Designing a minibinder against a MoaF-related protein

An arginine stands out on the binding surface of our target, a MoaF-related domain-containing protein from Gammaproteobacteria. Its long, positively charged side chain shares a set of strands with two histidines and a mix of hydrophobic and small polar residues. The binder is a helical protein of 71 residues.

Target sequence: MNPQLTQLSGLRFQIDYPDFSFENQYLDEKTIVWKSINGPSMTGKDAGEEVTEQATVINLAVNQFLVSWVEESGLGVTQHLNFSSGQIHSLIRDDKNIIAETGKLTILN

Starting binder: MTEEEREELKELLTQVAEVIKKEFPGNKELIKLETIMSVGAVLAADGLSLEEINKIFEEEEIKEFVESLVN

Co-folded model of the target and the binder:
Amino acid sequence: MNPQLTQLSGLRFQIDYPDFSFENQYLDEKTIVWKSINGPSMTGKDAGEEVTEQATVINLAVNQFLVSWVEESGLGVTQHLNFSSGQIHSLIRDDKNIIAETGKLTILN
Amino acid sequence: MTEEEREELKELLTQVAEVIKKEFPGNKELIKLETIMSVGAVLAADGLSLEEINKIFEEEEIKEFVESLVN
């Protein structure tokens, strides 16, 4: 089934990177709750521990979004979400390094 | 990059910067950083490696264009 998304409010989805997985839920257009599914996150949040962020969200096209936020630790997360291809490309940064990750998207609701 | 690809990149940079300026008004360095990172994520989705993305944003023409967007 191909979604036809132009905004993220109310969406719940899973992200699967090669080594770790997250569940994301948008409570409104820019309020995201994330949690690690299978282990502590990069910043030490336990599996199932919910973290709320205020994201900048840009809808680039139907099913395509740019999303970014800065975590309490100072870690910057930038994501390109493509719900048509089911792919996510993330750039994760601190003041010294940038890491690139590619993962898969699965809509949960 | 072809000239057509460069023009497409500049259009995307402009679109993204316009939104980010509204989110962080007056913070030129943050606007620049977030614009570059967001467009970088699009380039990664197009299949470019982090190294290739960095080379694009190190080009003087692109650097000057990004500076023009945040001023």

Every structure and change in binding here is computed, and none has been checked by measurement. Each step makes replacements in the working design, meaning the best binder so far.

Problem 1. V19M+E34D+S38E+L50I changes binder Val19, Ser38 and Leu50, which touch target Ile58, Leu66 and Ile98 respectively, and Glu34, which bonds to target Ser68 and Arg93. Your budget covers only improvements. Does this qualify?

Solution. It doesn't; predicted binding falls sharply. No reliable pose emerges. The shorter aspartate may miss its partners, but any of the replacements could be responsible.

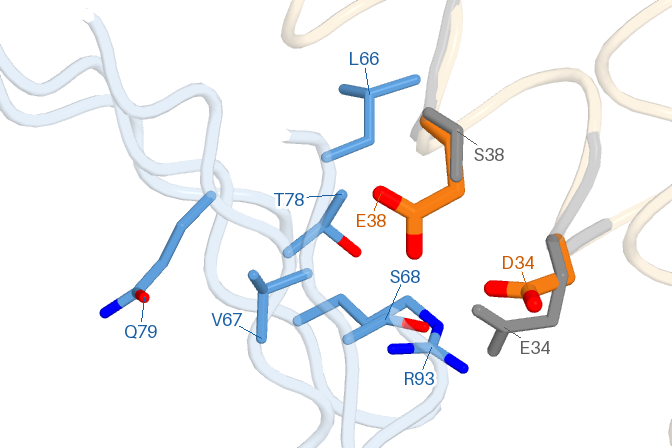
E34D+S38E overlaid on the earlier pose near target Leu66, Ser68 and Arg93, with old side chains gray, new ones orange and target residues blue. Here and below, any dashes link polar atoms that lie close in one sampled model; the text follows the consensus of the predictions, so the two can differ.

Problem 2. E23N+V42H replaces binder Glu23, which forms a salt bridge with target Lys30, and Val42, which rests against target Leu66 and His80. How does binding shift, if at all?

Solution. The prediction shifts far downward, and the binder's placement becomes uncertain. Losing the charge pair could be costly, as could pressing a larger, polar ring against leucine.

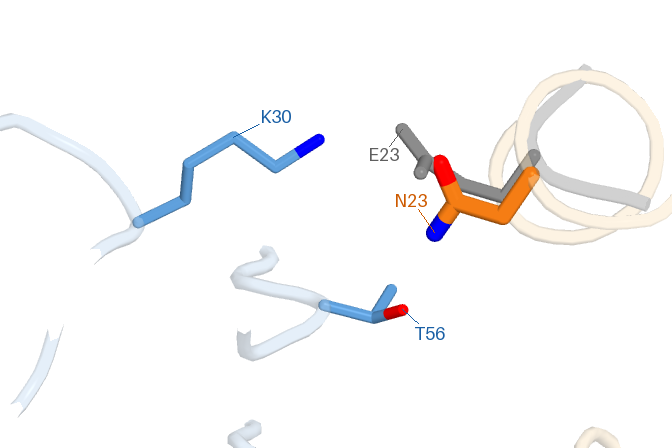
E23N overlaid on the earlier pose, beside target Lys30 and Thr56.

Problem 3. E34N+A41H alters binder Glu34, the partner of target Ser68 and Arg93, and Ala41, which grazes target residues including Thr78, His80 and Leu91. Your supervisor asks: is this a better binder?

Solution. No, it is predicted to be much poorer, with no dependable pose. Asparagine cannot form the salt bridge, and histidine may need more room than alanine leaves.

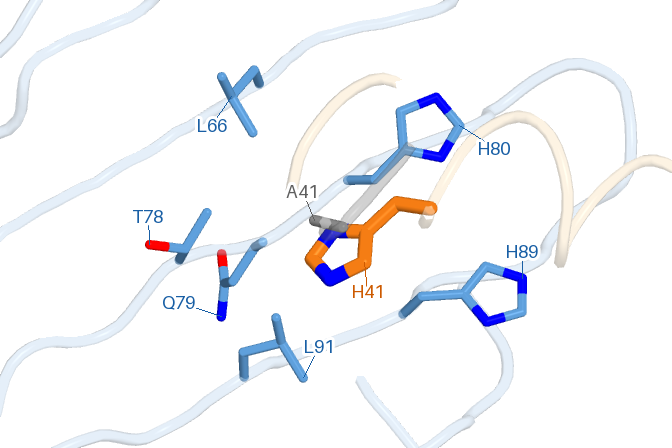
A41H among target Leu66, Thr78, His80, His89 and Leu91.

Problem 4. M37L+A41L changes binder Met37, which lies against target Leu91, Arg93 and Ile98, and Ala41, in light contact around target His80. Is this a gain or a loss?

Solution. Seemingly a large loss in computed binding. The complex is poorly defined. Both larger residues tried at binder position 41 accompany losses, suggesting crowding, though neither is tested alone.

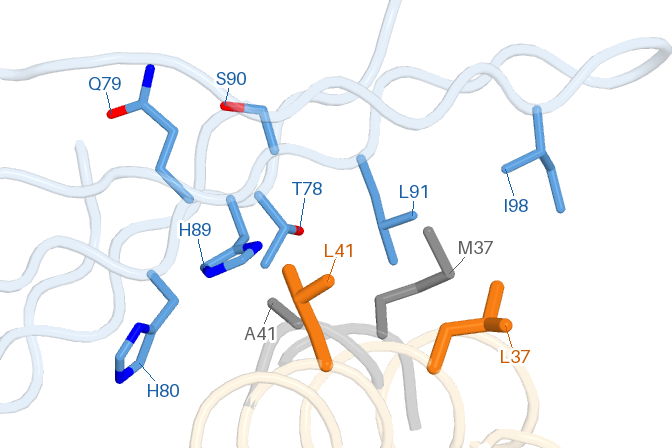
M37L+A41L with target Thr78, His80, Leu91 and Ile98.

Problem 5. F24E+V42D+A44S+N54M replaces binder Phe24 and Ala44, which brush target Thr56 and His89 respectively, Val42, which meets target Leu66 and His80, and Asn54, which has no lasting target contact. Which binds more tightly, variant or working design?

Solution. The working design, by a wide predicted margin. The variant cannot be placed reliably. Burying aspartate's charge against target Leu66 is one plausible cause among several.

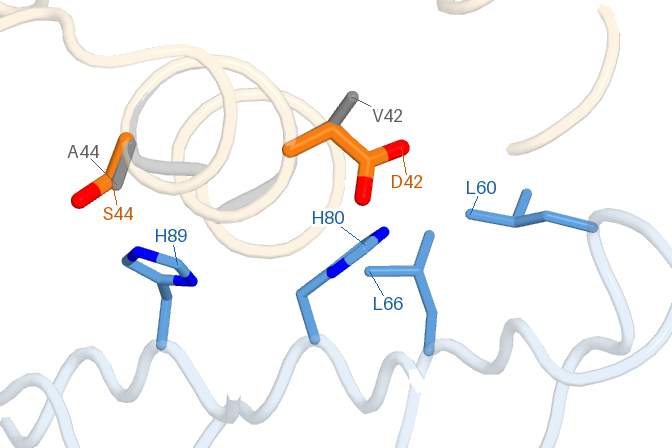
V42D+A44S overlaid on the earlier pose, near target Leu66, His80 and His89.

Problem 6. L33N replaces binder Leu33, which leans on target Arg93 from the second helix. Would it hurt how the binder sticks?

Solution. No, it is predicted to help greatly, and L33N enters the working design. Binder Asn33 only skims the arginine. A small polar amide may suit this charged neighborhood better than leucine, but the contacts alone do not explain so large a gain.

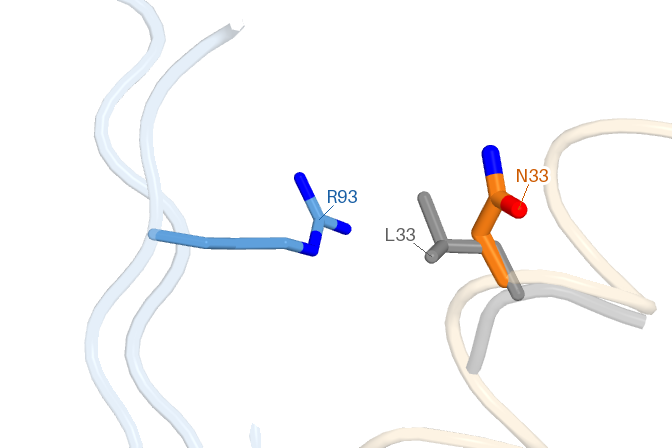
L33N beside target Arg93.

Problem 7. E34F replaces binder Glu34, which hydrogen-bonds to target Ser68 and pairs with target Arg93. Does it earn a place in a budget reserved for tighter binders?

Solution. It doesn't; modelled binding drops steeply. The pose moves, putting binder Phe34 against target residues including Leu66, His80 and Leu91. Binder Glu23 loses its bridge to target Lys30, and binder Met37 leaves target Leu91 and Ile98. The ring seems to gain its packing at the expense of existing contacts.

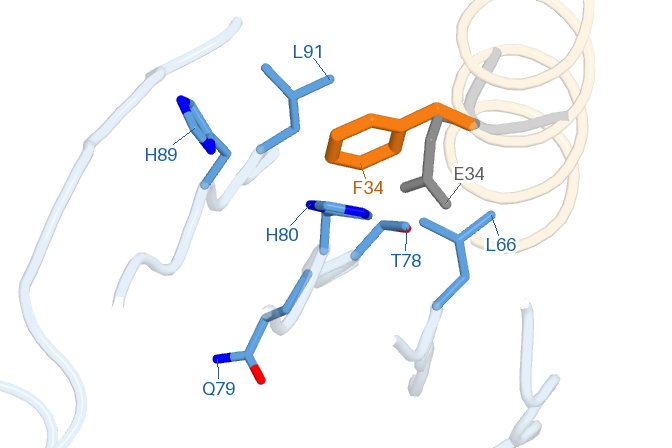
E34F near target Leu66, His80 and Leu91, with the old binder overlaid on the new pose.

Problem 8. V16Y+L50F changes binder Val16, on the first helix against target Ile58, and Leu50, on the third against target Ile98. Which way does binding move, if either?

Solution. It is computed to move far downward, leaving no trustworthy pose. Either aromatic ring might be too bulky for a contact made by a smaller aliphatic side chain.

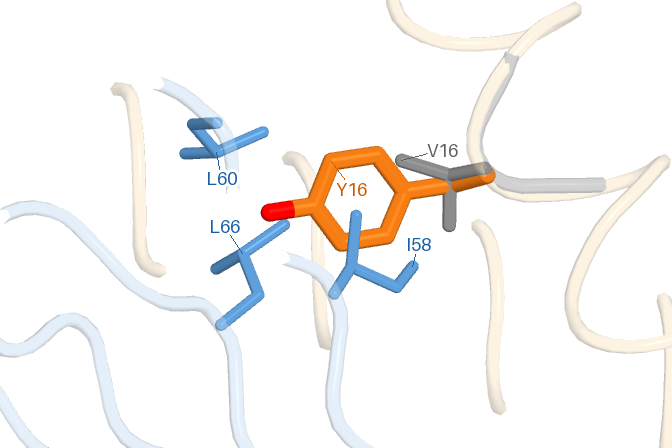
V16Y overlaid on the earlier pose, near target Ile58, Leu60 and Leu66.

Problem 9. L50F alone replaces binder Leu50, the neighbor of target Ile98. Can you tell your supervisor that it beats the working design?

Solution. No, it is a far poorer binder in the prediction, without a convincing placement. This replacement is damaging by itself. Both residues are hydrophobic, so size or shape is the likelier difficulty.

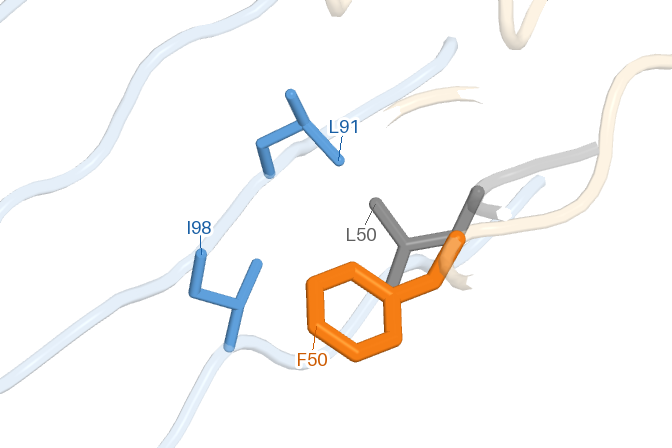
L50F with target Leu91 and Ile98.

Problem 10. A44M+E67K changes binder Ala44, which just reaches target His89, and Glu67, on the fourth helix without a steady target partner. Would you call it a gain or a loss?

Solution. A predicted gain, and both replacements are carried forward. Binder Met44 spreads over target His89, Leu91 and Ala100, while binder Glu23 gains a hydrogen bond to target Thr56. Flexible methionine probably fills unused space. Binder Lys67 makes no steady contact, though its contribution cannot be excluded.

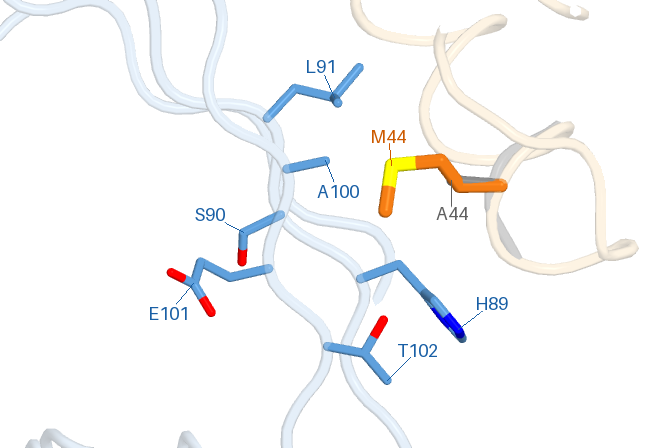
A44M with target His89, Leu91 and Ala100.

Problem 11. V16Y alone replaces binder Val16, which sits against target Ile58. Compare it with the working design: which holds the target more tightly?

Solution. The working design is expected to, by far. The variant has no reliable pose. With the replacement now isolated, a reasonable inference is that tyrosine is too large for this contact.

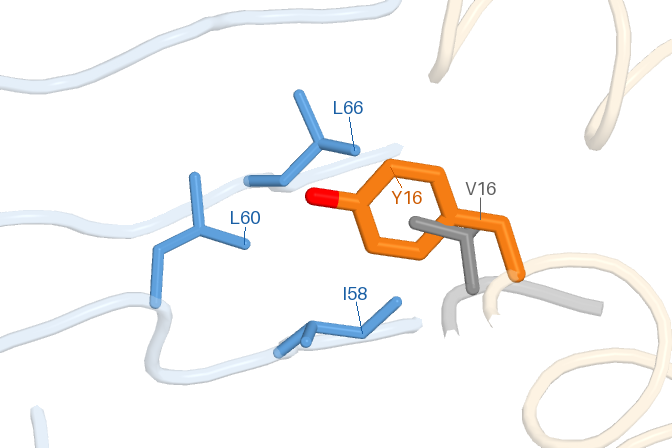
V16Y beside target Ile58, Leu60 and Leu66.

Problem 12. In F24Y+E34F+M37D+G40R, the outgoing binder Phe24 and Gly40 graze target Thr56 and Leu91 respectively. Binder Glu34 hydrogen-bonds to target Ser68, and binder Met37 covers target Thr78, Leu91, Arg93 and Ile98. Would these replacements hurt binding?

Solution. No, they are predicted to help, and all four join the working design. Binder Phe34 lies across target Ser68, Trp69, Val70 and Gly76. Binder Asp37 still touches target Thr78 and Leu91 and forms a salt bridge with Arg93. Binder Arg40 meets target Leu91, although close to the like charge of Arg93, and binder Tyr24 makes only glancing contacts. Elsewhere, binder Ile20 gains target Thr56, and binder Leu50 moves from target Ile98 to Ala100.

E34F alone was a large predicted loss, so context matters. Perhaps the new salt bridge holds the helix while the ring settles on a different patch, but no single replacement can take the credit.

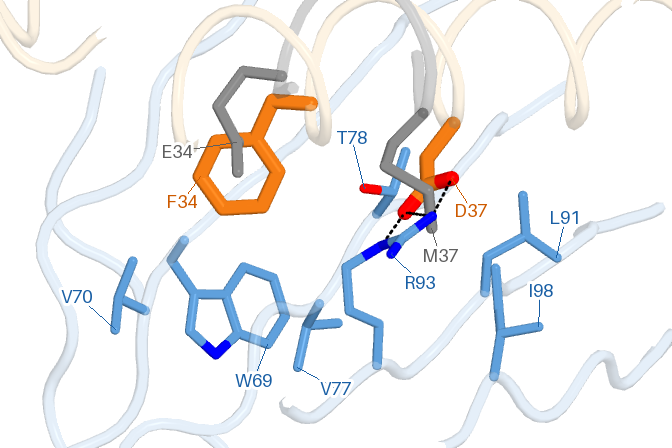
E34F+M37D with target Trp69, Val70, Thr78, Leu91 and Arg93.

Problem 13. N33A+F34R replaces binder Asn33, now resting on target Arg93, and Phe34, on the patch around target Val70. If only improvements get funded, does it qualify?

Solution. It doesn't; predicted binding goes down. Binder Ala33 loses steady contact, while binder Arg34 hydrogen-bonds to target Thr56 and touches Trp69. The new bond probably fails to repay the packing lost at both positions.

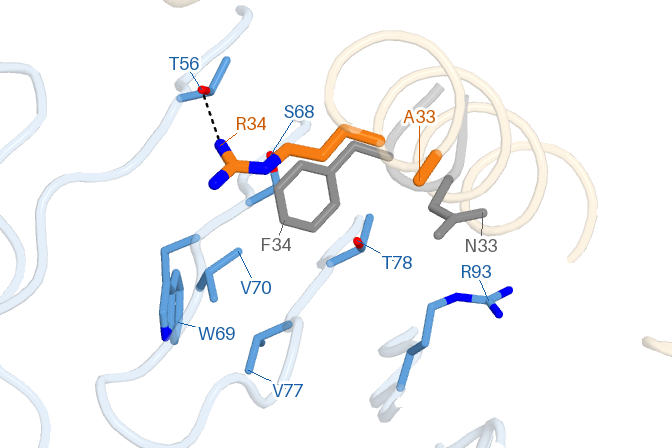
N33A+F34R with target Thr56, Trp69, Val70 and Arg93.

Problem 14. A45R replaces binder Ala45, which contacts target His80. What shift in binding, if any, do you expect?

Solution. The prediction hardly shifts, so the working design stays. Binder Arg45 keeps the histidine contact and adds a hydrogen bond to target Gln64. Restraining a long, well-hydrated side chain may cost about what that bond provides.

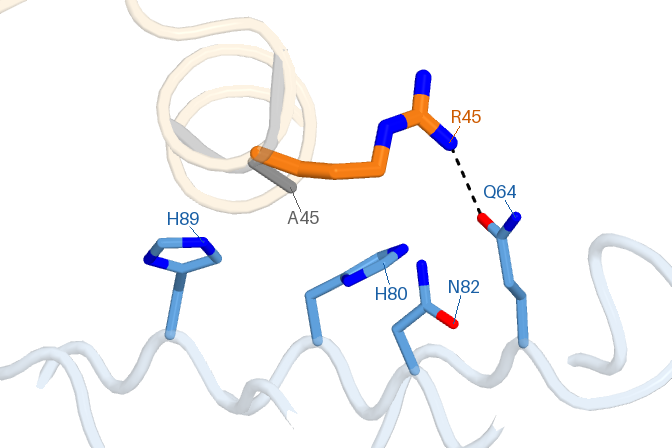
A45R with target Gln64 and His80.

Problem 15. V42A shortens binder Val42, which presses on target Leu66. Your supervisor wants a verdict: is it better?

Solution. No, the two are predicted to be on par, and valine stays. Binder Ala42 only brushes target Leu66 and His80, suggesting that valine's extra packing contributes little.

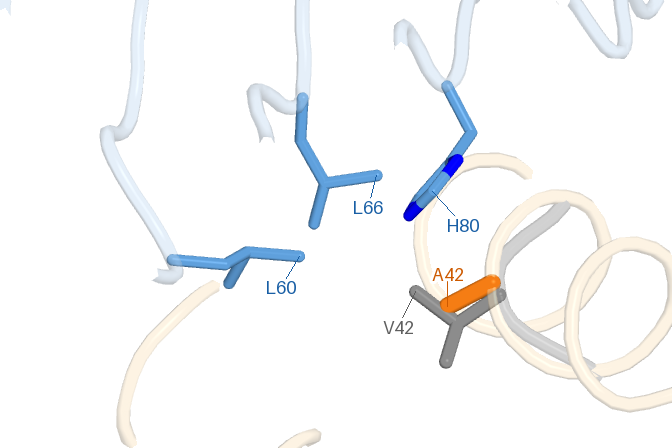
V42A near target Leu60, Leu66 and His80.

Problem 16. V19M+E60D changes binder Val19, against target Ile58, and Glu60, on the fourth helix with no lasting target contact. Is binding gained or lost?

Solution. Seemingly lost, according to the prediction. Binder Met19 still touches target Ile58, and binder Asp60 finds no steady partner, so the contacts do not explain the decline.

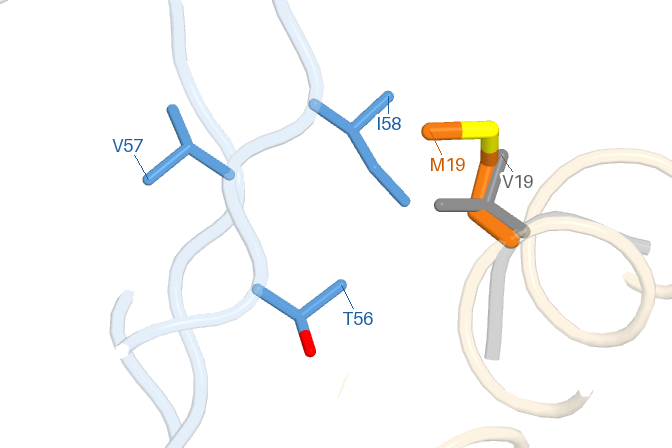
V19M beside target Thr56, Val57 and Ile58.

Problem 17. F34A+V42A replaces binder Phe34, which spans target Ser68, Trp69, Val70 and Gly76, and Val42, against target Leu66. Is the variant or the working design the tighter binder?

Solution. The working design is, as modelled. Binder Ala34 merely grazes target Thr78, and binder Ala42 makes only light contact. Binder Ser38 loses target Leu66, although binder Leu30 reaches target Val70. Since V42A alone is about neutral, the missing ring is the likely cause.

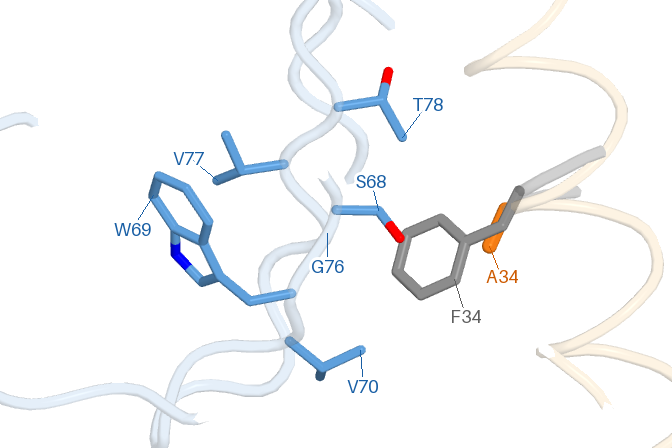
F34A with target Ser68, Trp69, Val70, Gly76 and Thr78.

Problem 18. V16M+E23Q+D37Y+A45T alters binder Val16 and Ala45, which touch target Ile58 and His80, and binder Glu23 and Asp37, which pair with target Lys30 and Arg93 respectively. Would this weaken the binder's grip?

Solution. Yes, it is predicted to hurt badly, and no dependable pose remains. Removing the acidic partners of both salt bridges is a plausible cause, though added bulk could also matter.

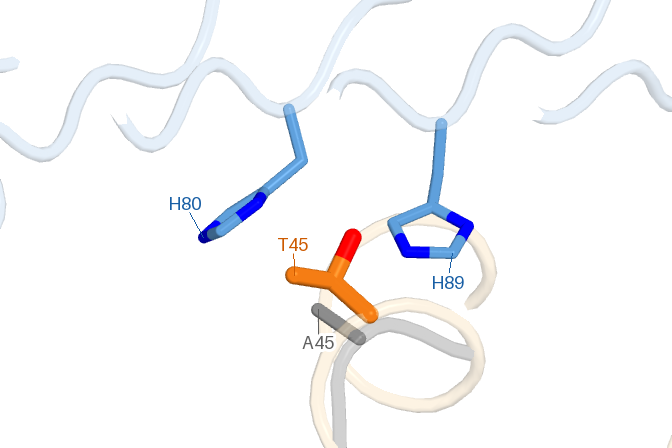
A45T overlaid on the earlier pose, beside target His80 and His89.

The best design overall comes from step 12 and carries F24Y+L33N+E34F+M37D+G40R+A44M+E67K. It is predicted to bind far better than the start, with a confidently modelled interface.

Final binder: MTEEEREELKELLTQVAEVIKKEYPGNKELIKNFTIDSVRAVLMADGLSLEEINKIFEEEEIKEFVKSLVN

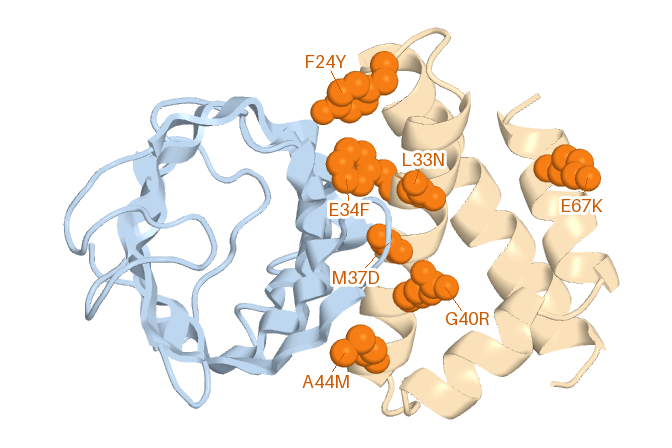
The final complex, with the target pale blue, the binder pale orange and side chains that differ from the start as orange spheres.

The predictions favor a binder whose second helix carries most of the interface. Near target Arg93, they prefer asparagine to leucine at binder position 33, the only gain traced to a single replacement. They favor binder Phe34 over target Trp69 and Val70 when it comes with Asp37, Tyr24 and Arg40, and apparently a flexible hydrophobic residue at binder position 44 to reach target His89 and Ala100. On the first helix, the favored design keeps compact valines at 16 and 19 against target Ile58, and Glu23 paired with target Lys30.

Binder position 42 tolerates alanine and position 45 tolerates arginine, without predicted benefit. The predictions argue against tyrosine at binder position 16, phenylalanine at 50, and introducing Phe34 on its own. On the weaker evidence of combined replacements, they also discourage enlarging binder Ala41, placing histidine or aspartate at 42, and removing the acids that face target Lys30 and Arg93.